Antibody Fv variants against a Flavobacteriales ABM domain protein

The target is an ABM domain-containing protein from Flavobacteriales. The site spans several beta strands and the neighboring helices and loops.

Target sequence: MNRLYIVALFHFKENYLDEALQLLEKLVAGTRKEEGCLQYDLVEDVDNKGIFFLMELWETAELHRQHSASEHLSEFRKNAAPLFESSTEVYRGSKVF

Starting Fv: VH: QVQLVQSGAEVKKPGASVKVSCKASGYTSTIYEMNWMRQAPGQGLEWMGWIDPVIGEITYADKFQGRVTFTLDTSISTAYMELSRLRSDDTAVYYCARIDHRLGALAYWGQGTLVTVSS VL: DVVMTQSPLSLPVTLGQPASISCRSSQSLLDSYFRILLHWYLQKPGQSPQLLIYLFYYRASGVPDRFSGSGSGTDFTLKISRVEAEDVGVYYCMQAVEFPHTFGQGTKLEIK

A model of the two together, with the target as the first chain:
Amino acid sequence: MNRLYIVALFHFKENYLDEALQLLEKLVAGTRKEEGCLQYDLVEDVDNKGIFFLMELWETAELHRQHSASEHLSEFRKNAAPLFESSTEVYRGSKVF
Amino acid sequence: QVQLVQSGAEVKKPGASVKVSCKASGYTSTIYEMNWMRQAPGQGLEWMGWIDPVIGEITYADKFQGRVTFTLDTSISTAYMELSRLRSDDTAVYYCARIDHRLGALAYWGQGTLVTVSS
Amino acid sequence: DVVMTQSPLSLPVTLGQPASISCRSSQSLLDSYFRILLHWYLQKPGQSPQLLIYLFYYRASGVPDRFSGSGSGTDFTLKISRVEAEDVGVYYCMQAVEFPHTFGQGTKLEIK
């Protein structure tokens, strides 16, 4: 069974970055404890403030679906929703090399 | 340039099975994911399920569970939908379609395959 | 299952006039990544469905700007600012947040 690779692009309002990062820190900490979470790293675009890439690697798609139903993700969704400047982009892939 | 080309129309008797093919082209690598829908004459669209062997998943909508099978032949980039124990109310146009994951939406559709079930 | 309810089901429109189609979902269509997975399709007579609007708001490639999507909560709207003859067909909304994915009943747009 193939591992699931995900890149999510988040674009937050610049004047709410501190609040967004506090919420993201909790999300990352909770997610890294989950079964099947092999990578869950938040990186910032070096040229664009407020743009972040969430780099995810999951052992299976099923374990990622369990993450999608988690309490800590639900809490993040509720509190972070007003902080976004624009819609999230999501890219899913399989390893080529 | 993604194209989905489906097999031709079929006429079947009640109780028979039908296997519809959907050949994909225009991909930079072999693509395995495929959604299946159907549309009865004069009716709306109905999602039948999907197959994605890249992530190891097959899901059938409940009303088709036990009668439908999705398979994929990656060597020829072709997906198949087989529906068994056909009834007259299975008469419909069957579509394959692929999600563009960046959009989250079914962006590429086959031309449709009419399956007629009659005595 | 998520129920998608469209109105009207039949929409006769005079050429050049605006049209509006409503779609309501029985529950939130928000996914894990804060996307609202509501899409609009047009099925022209004798053709396969084609994507018009994705993520409730964005026009698919090649879709004229007279088409627009909007929404709030579980209520979504597709608008055509000036109906043209090529807009004839059946419009479907679709949710992709939960299995089974579900479509609205369809809205048949006709020129009167």

All structures and binding effects here are computed predictions, not laboratory measurements. H: and L: mark the antibody's heavy and light chains, and unprefixed residues belong to the target. Numbering is sequential along each chain.

1. H:p.Ile99Arg changes a CDR-H3 residue with no consistent target contact. With it in place, predicted binding stays level, so the starting design remains the baseline. The arginine sits near the like-charged Arg92, which may offset new contacts of H:Ile55 with Leu4 and L:Tyr33 with Phe10.

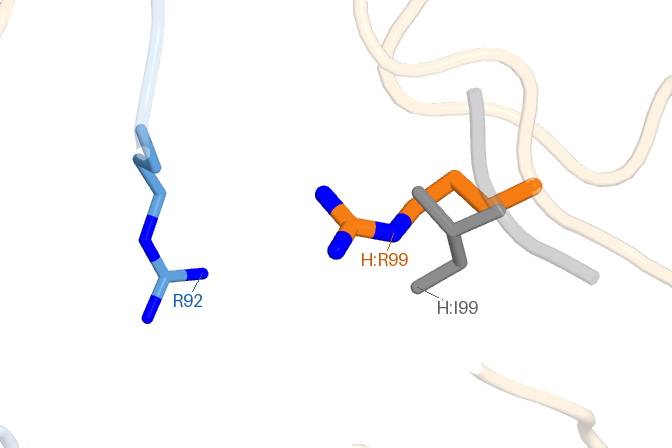
H:p.Ile99Arg beside Arg92, with the old side chain gray, the new one orange and target residues blue. Dashes in these pictures mark polar contacts in a single prediction; a bond that most other predictions lack is treated as absent in the text.

2. H:p.Val54Pro and H:p.Arg102Thr come together. The CDR-H2 valine touches Ser94 and hydrogen-bonds to Asn2 through its backbone, while the CDR-H3 arginine rests against Tyr91. The variant shows essentially unchanged binding in the model, and neither mutation is kept. Proline retains the Asn2 bond, and a new contact between L:Tyr33 and Phe10 may compensate for losing Ser94 and Tyr91.

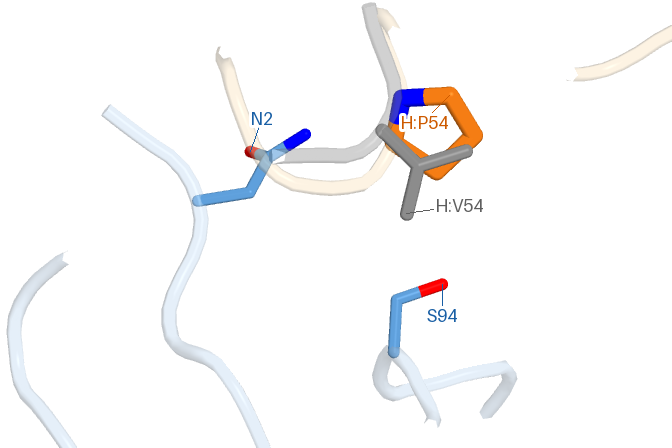
H:p.Val54Pro with Asn2 and Ser94.

3. L:p.Tyr33His and L:p.Arg35Gln alter CDR-L1. The tyrosine nestles among Ile6, Ala8 and Val90, hydrogen-bonding to Glu56, His64 and, through its backbone, Thr88. The arginine touches Val90. The variant's predicted affinity probably sinks below the baseline, and the pair is dropped. Its pose is too uncertain to read contacts from. Histidine may lack tyrosine's reach, but either mutation could be responsible.

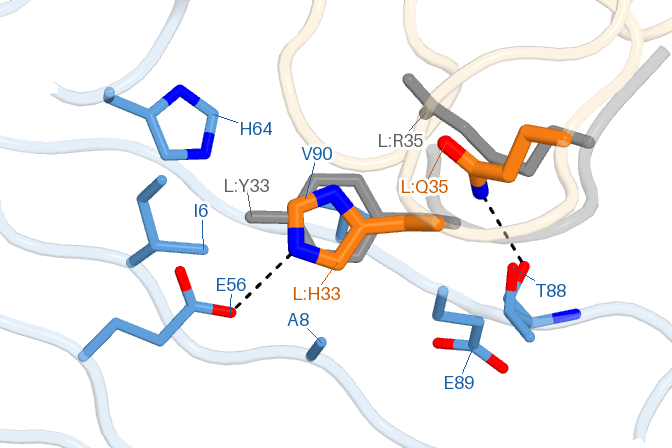
L:p.Tyr33His and L:p.Arg35Gln near Glu56, His64 and Val90.

4. H:p.Gly56Asp replaces a CDR-H2 glycine that grazes Met1. The model flags a possible affinity gain, and this becomes the baseline. Aspartate also only grazes Met1, so the contacts don't explain the improvement.

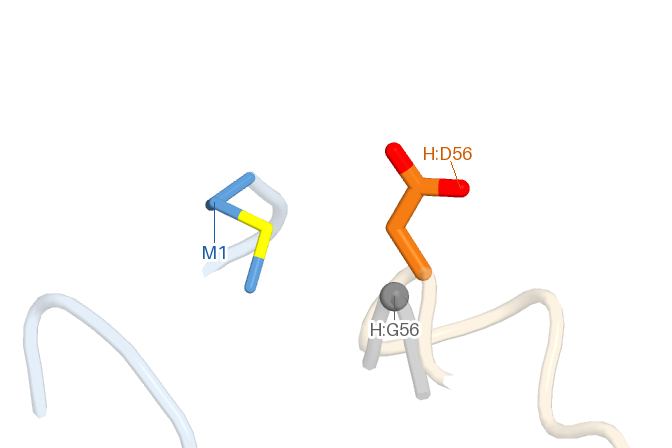
H:p.Gly56Asp beside Met1.

5. L:p.Phe34Asn replaces a CDR-L1 ring lying against Phe76, Arg77, Ala80, Ala81 and Phe84. As modeled, it appears to enhance binding and is carried forward. Asparagine still touches Arg77 and Phe84 and hydrogen-bonds to the Arg77 backbone, while L:Tyr58 gains a bond to the Ser87 backbone. These directional interactions may be worth more than the ring's broader hydrophobic coverage.

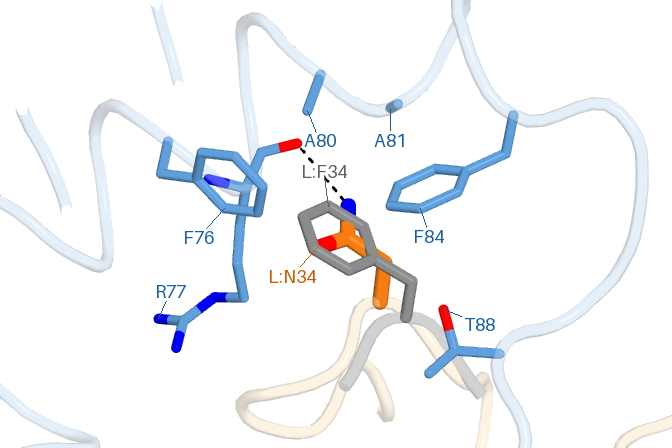
L:p.Phe34Asn with Phe76, Arg77 and Phe84.

6. H:p.His101Gln changes a CDR-H3 residue resting against Arg92. With glutamine in place, predicted binding rises, and the baseline takes it on. The residue now also touches Tyr91 and hydrogen-bonds to the Arg92 backbone, and H:Arg102 reaches Glu89. A flexible amide probably suits this strand well enough to outweigh the lost contacts of H:Val54 with Ser94 and L:Ser32 with Leu73.

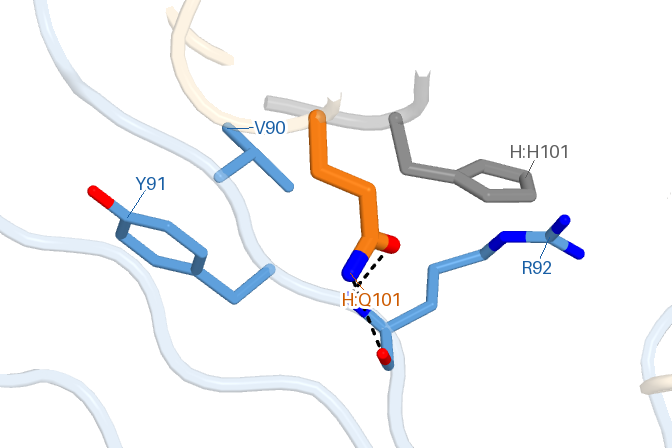
H:p.His101Gln with Val90, Tyr91 and Arg92.

7. L:p.Ser32Lys replaces a CDR-L1 serine that touches and hydrogen-bonds to Ser68. The variant shows sharply reduced binding in the model and is set aside. Lysine keeps that bond and reaches His64, His67 and Leu73. Elsewhere, L:Tyr33 gains Phe10 and H:Arg102 loses Glu89. Confining a positive charge against this helical surface may cost more than the added contact repays.

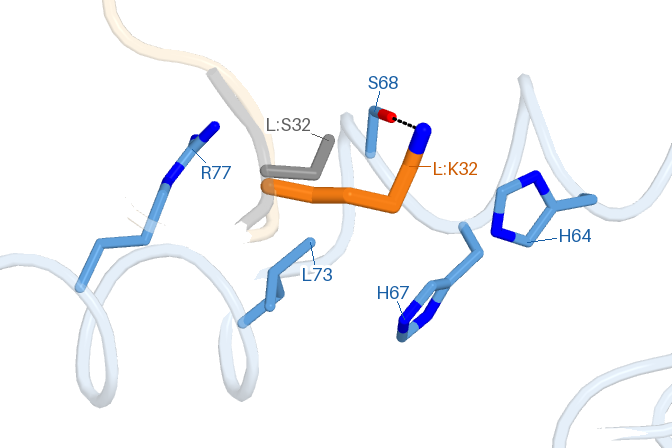
L:p.Ser32Lys among His64, His67, Ser68 and Leu73.

8. H:p.Ile31His and H:p.Glu57Tyr change a CDR-H1 residue without a stable contact and a CDR-H2 glutamate salt-bridged to Arg65. The variant's predicted affinity probably sinks far below the baseline, so neither is kept. Histidine only brushes Ser94, and tyrosine hardly reaches Arg65. The missing salt bridge is the natural suspect, although the mutations aren't tested separately.

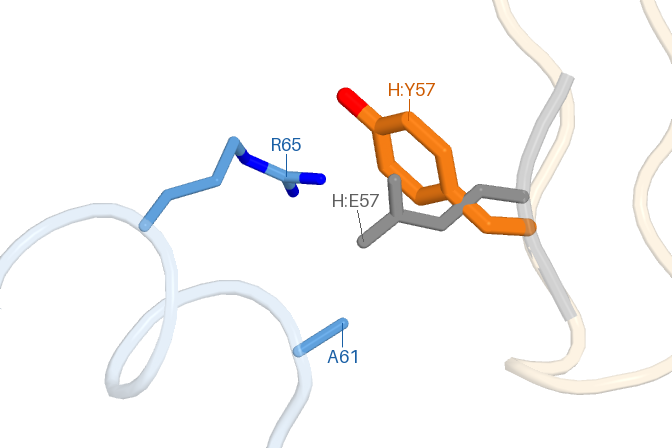
H:p.Glu57Tyr with Ala61 and Arg65.

9. H:p.Val54Ile enlarges a CDR-H2 residue that now leans on Arg92. The model flags it as possibly neutral for affinity, and valine stays. Isoleucine makes the same contact, suggesting that the extra carbon finds nothing useful to fill.

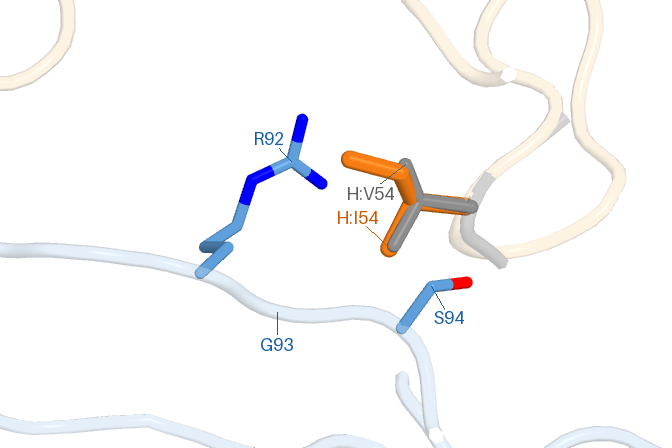
H:p.Val54Ile with Arg92, Gly93 and Ser94.

10. L:p.Asp31Lys accompanies L:p.Tyr33His in CDR-L1. The aspartate skims Arg77, while the tyrosine touches Ala8 and Val90 and bonds to Glu56, His64 and Thr88. As modeled, the pair appears to impair binding severely and is dropped. No reliable pose emerges. Both designs carrying L:His33 lose ground, which points toward the tyrosine without isolating it. Placing lysine near the positive Arg77 could also hurt.

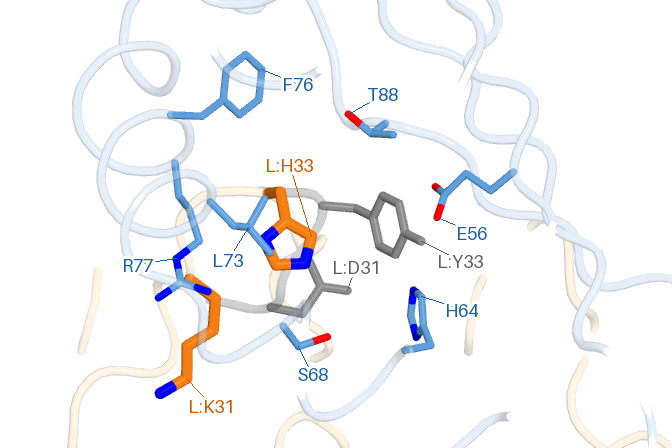
L:p.Asp31Lys and L:p.Tyr33His, laid onto the earlier design's pose, near Glu56, His64 and Arg77.

11. H:p.Gln101Tyr and L:p.Asn34Gln replace the amides bonded to the backbones of Arg92 and Arg77, respectively. With both in place, predicted binding falls steeply, and the baseline stands. Tyrosine still hydrogen-bonds to Arg92 but loses the backbone bond and the Tyr91 contact, and H:Arg102 loses Glu89. L:Gln34 keeps its predecessor's contacts and adds Ala81, while L:Tyr33 gains Ile6. The losses cluster in CDR-H3, hinting at the heavy-chain mutation, though either could contribute.

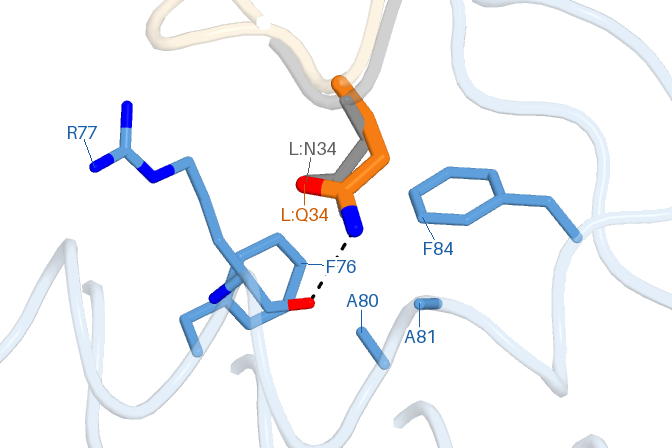
L:p.Asn34Gln with Arg77, Ala81 and Phe84.

12. H:p.Arg102Val shortens the CDR-H3 side chain lying along Glu89 and Tyr91. The variant shows greatly reduced binding in the model and is discarded. Valine touches only Tyr91, and H:Gln101 loses its contact with that ring. Arginine's length and charge probably suit the acidic Glu89. Threonine may have been tolerated in design 2 because that baseline had neither the Glu89 contact nor H:Gln101.

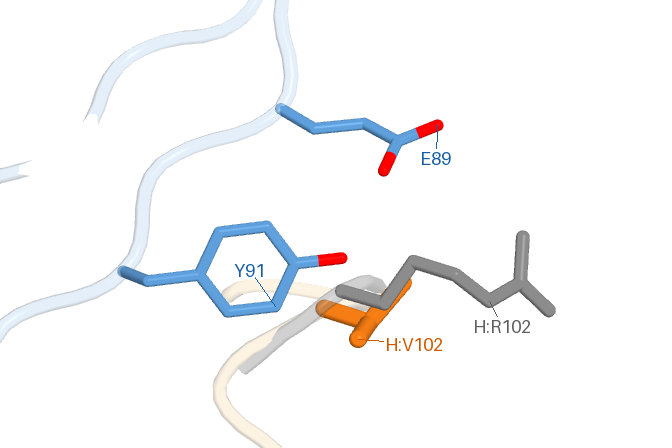
H:p.Arg102Val with Glu89 and Tyr91.

13. L:p.Leu55Ile alters a CDR-L2 residue in marginal contact with Ser87. The variant's predicted affinity probably drops below the baseline, so leucine stays. Isoleucine's contact is equally marginal, leaving no evident explanation at the interface.

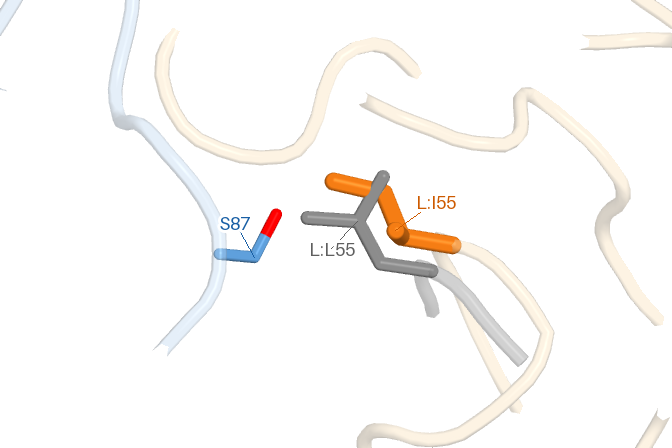
L:p.Leu55Ile beside Ser87.

14. L:p.Ser32Leu replaces the CDR-L1 serine bonded to Ser68. The model flags a possible no-op for affinity, and serine is retained. Leucine gives up the hydrogen bond but fits against His64, Ser68 and Leu73, apparently an even trade. That suggests lysine's problem in design 7 is charge more than bulk.

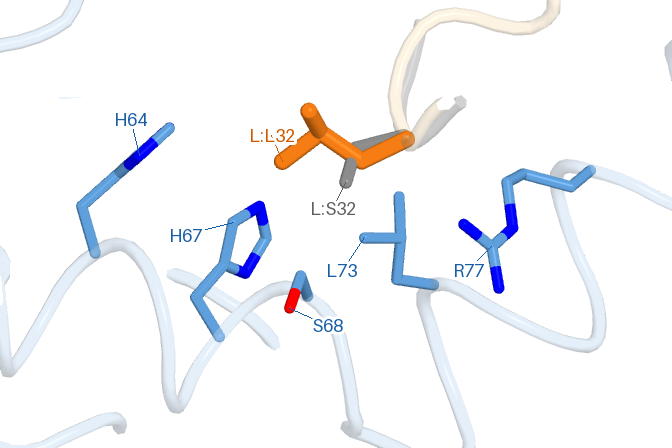
L:p.Ser32Leu among His64, Ser68 and Leu73.

15. H:p.Pro53Ala and L:p.Tyr58Asn change a CDR-H2 proline grazing Asn2 and a CDR-L2 tyrosine that lies against Ser87 and bonds to its backbone. As modeled, the pair appears to enhance binding and joins the baseline. Alanine has no lasting target contact. Asparagine hydrogen-bonds to Ser87, and neighboring L:Tyr57 gains bonds to that serine and its backbone. This polar network is a plausible cause, but neither mutation can be credited alone.

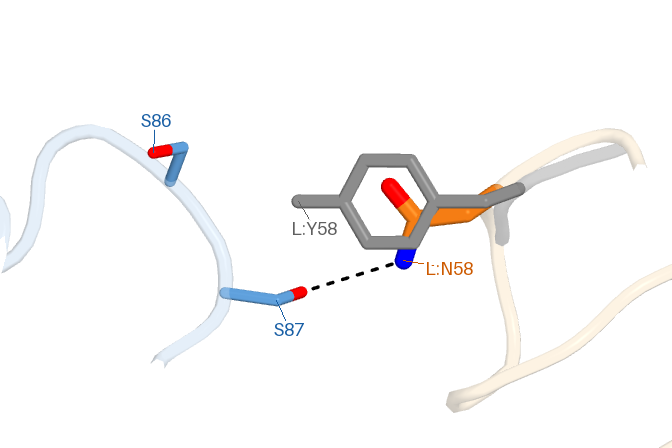
L:p.Tyr58Asn with Ser86 and Ser87.

16. L:p.Asn58Ile replaces the CDR-L2 asparagine bonded to Ser87. With isoleucine in place, predicted binding falls, so asparagine stays. The nonpolar side chain cannot hydrogen-bond and merely brushes Ser87. H:Gln101 also loses its hold on Tyr91 and Arg92, suggesting a shift that carries across the interface.

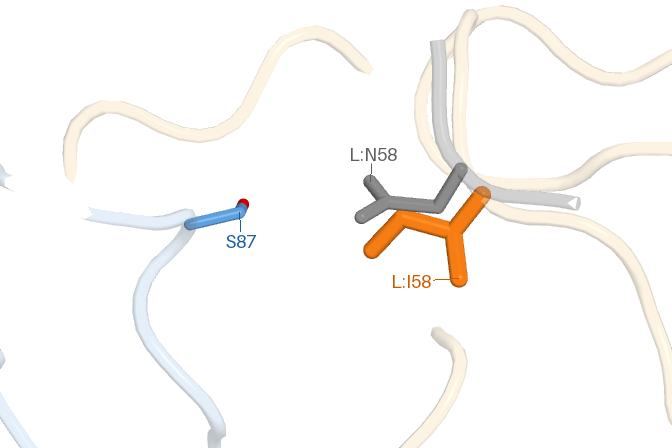
L:p.Asn58Ile beside Ser87.

The best overall is design 15, predicted to bind far better than the start. It carries H:p.Pro53Ala, H:p.Gly56Asp, H:p.His101Gln, L:p.Phe34Asn and L:p.Tyr58Asn.

Final Fv: VH: QVQLVQSGAEVKKPGASVKVSCKASGYTSTIYEMNWMRQAPGQGLEWMGWIDAVIDEITYADKFQGRVTFTLDTSISTAYMELSRLRSDDTAVYYCARIDQRLGALAYWGQGTLVTVSS VL: DVVMTQSPLSLPVTLGQPASISCRSSQSLLDSYNRILLHWYLQKPGQSPQLLIYLFYNRASGVPDRFSGSGSGTDFTLKISRVEAEDVGVYYCMQAVEFPHTFGQGTKLEIK

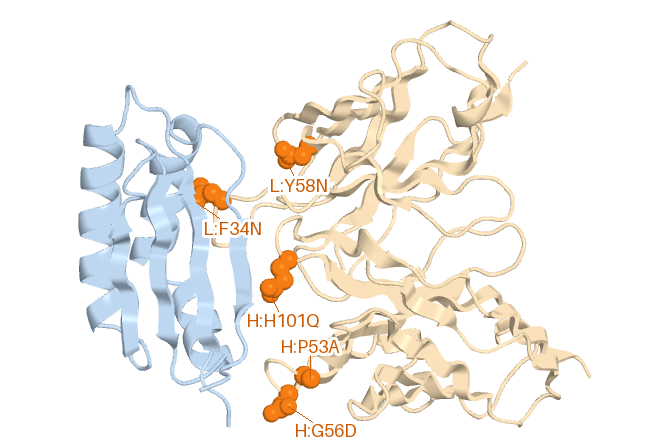
The final complex, with the target pale blue, the antibody pale orange and side chains that differ from the start as orange spheres.

For this target, the predictions favor well-placed polar groups around an aromatic anchor, L:Tyr33, which meets Ala8, Phe10 and Val90 while bonding to Glu56 and His64. They favor amides at L:Asn34 and H:Gln101 for the Arg77 and Arg92 backbones, and hydrogen-bonding partners for Ser87 at L:Tyr57 and L:Asn58. The best model also matches charges, with H:Glu57 at Arg65, H:Asp52 at Arg92 and the long H:Arg102 beside Glu89. H:Asp56 is preferred for reasons the contacts don't reveal.

There is some latitude at H:Val54 and L:Ser32, but the predictions argue against lysine at L:32, valine at H:102, and isoleucine at L:55 or L:58. Paired mutations also suggest leaving L:Tyr33 and H:Glu57 alone. Larger side chains that simply touch more of the target bring no predicted gain here.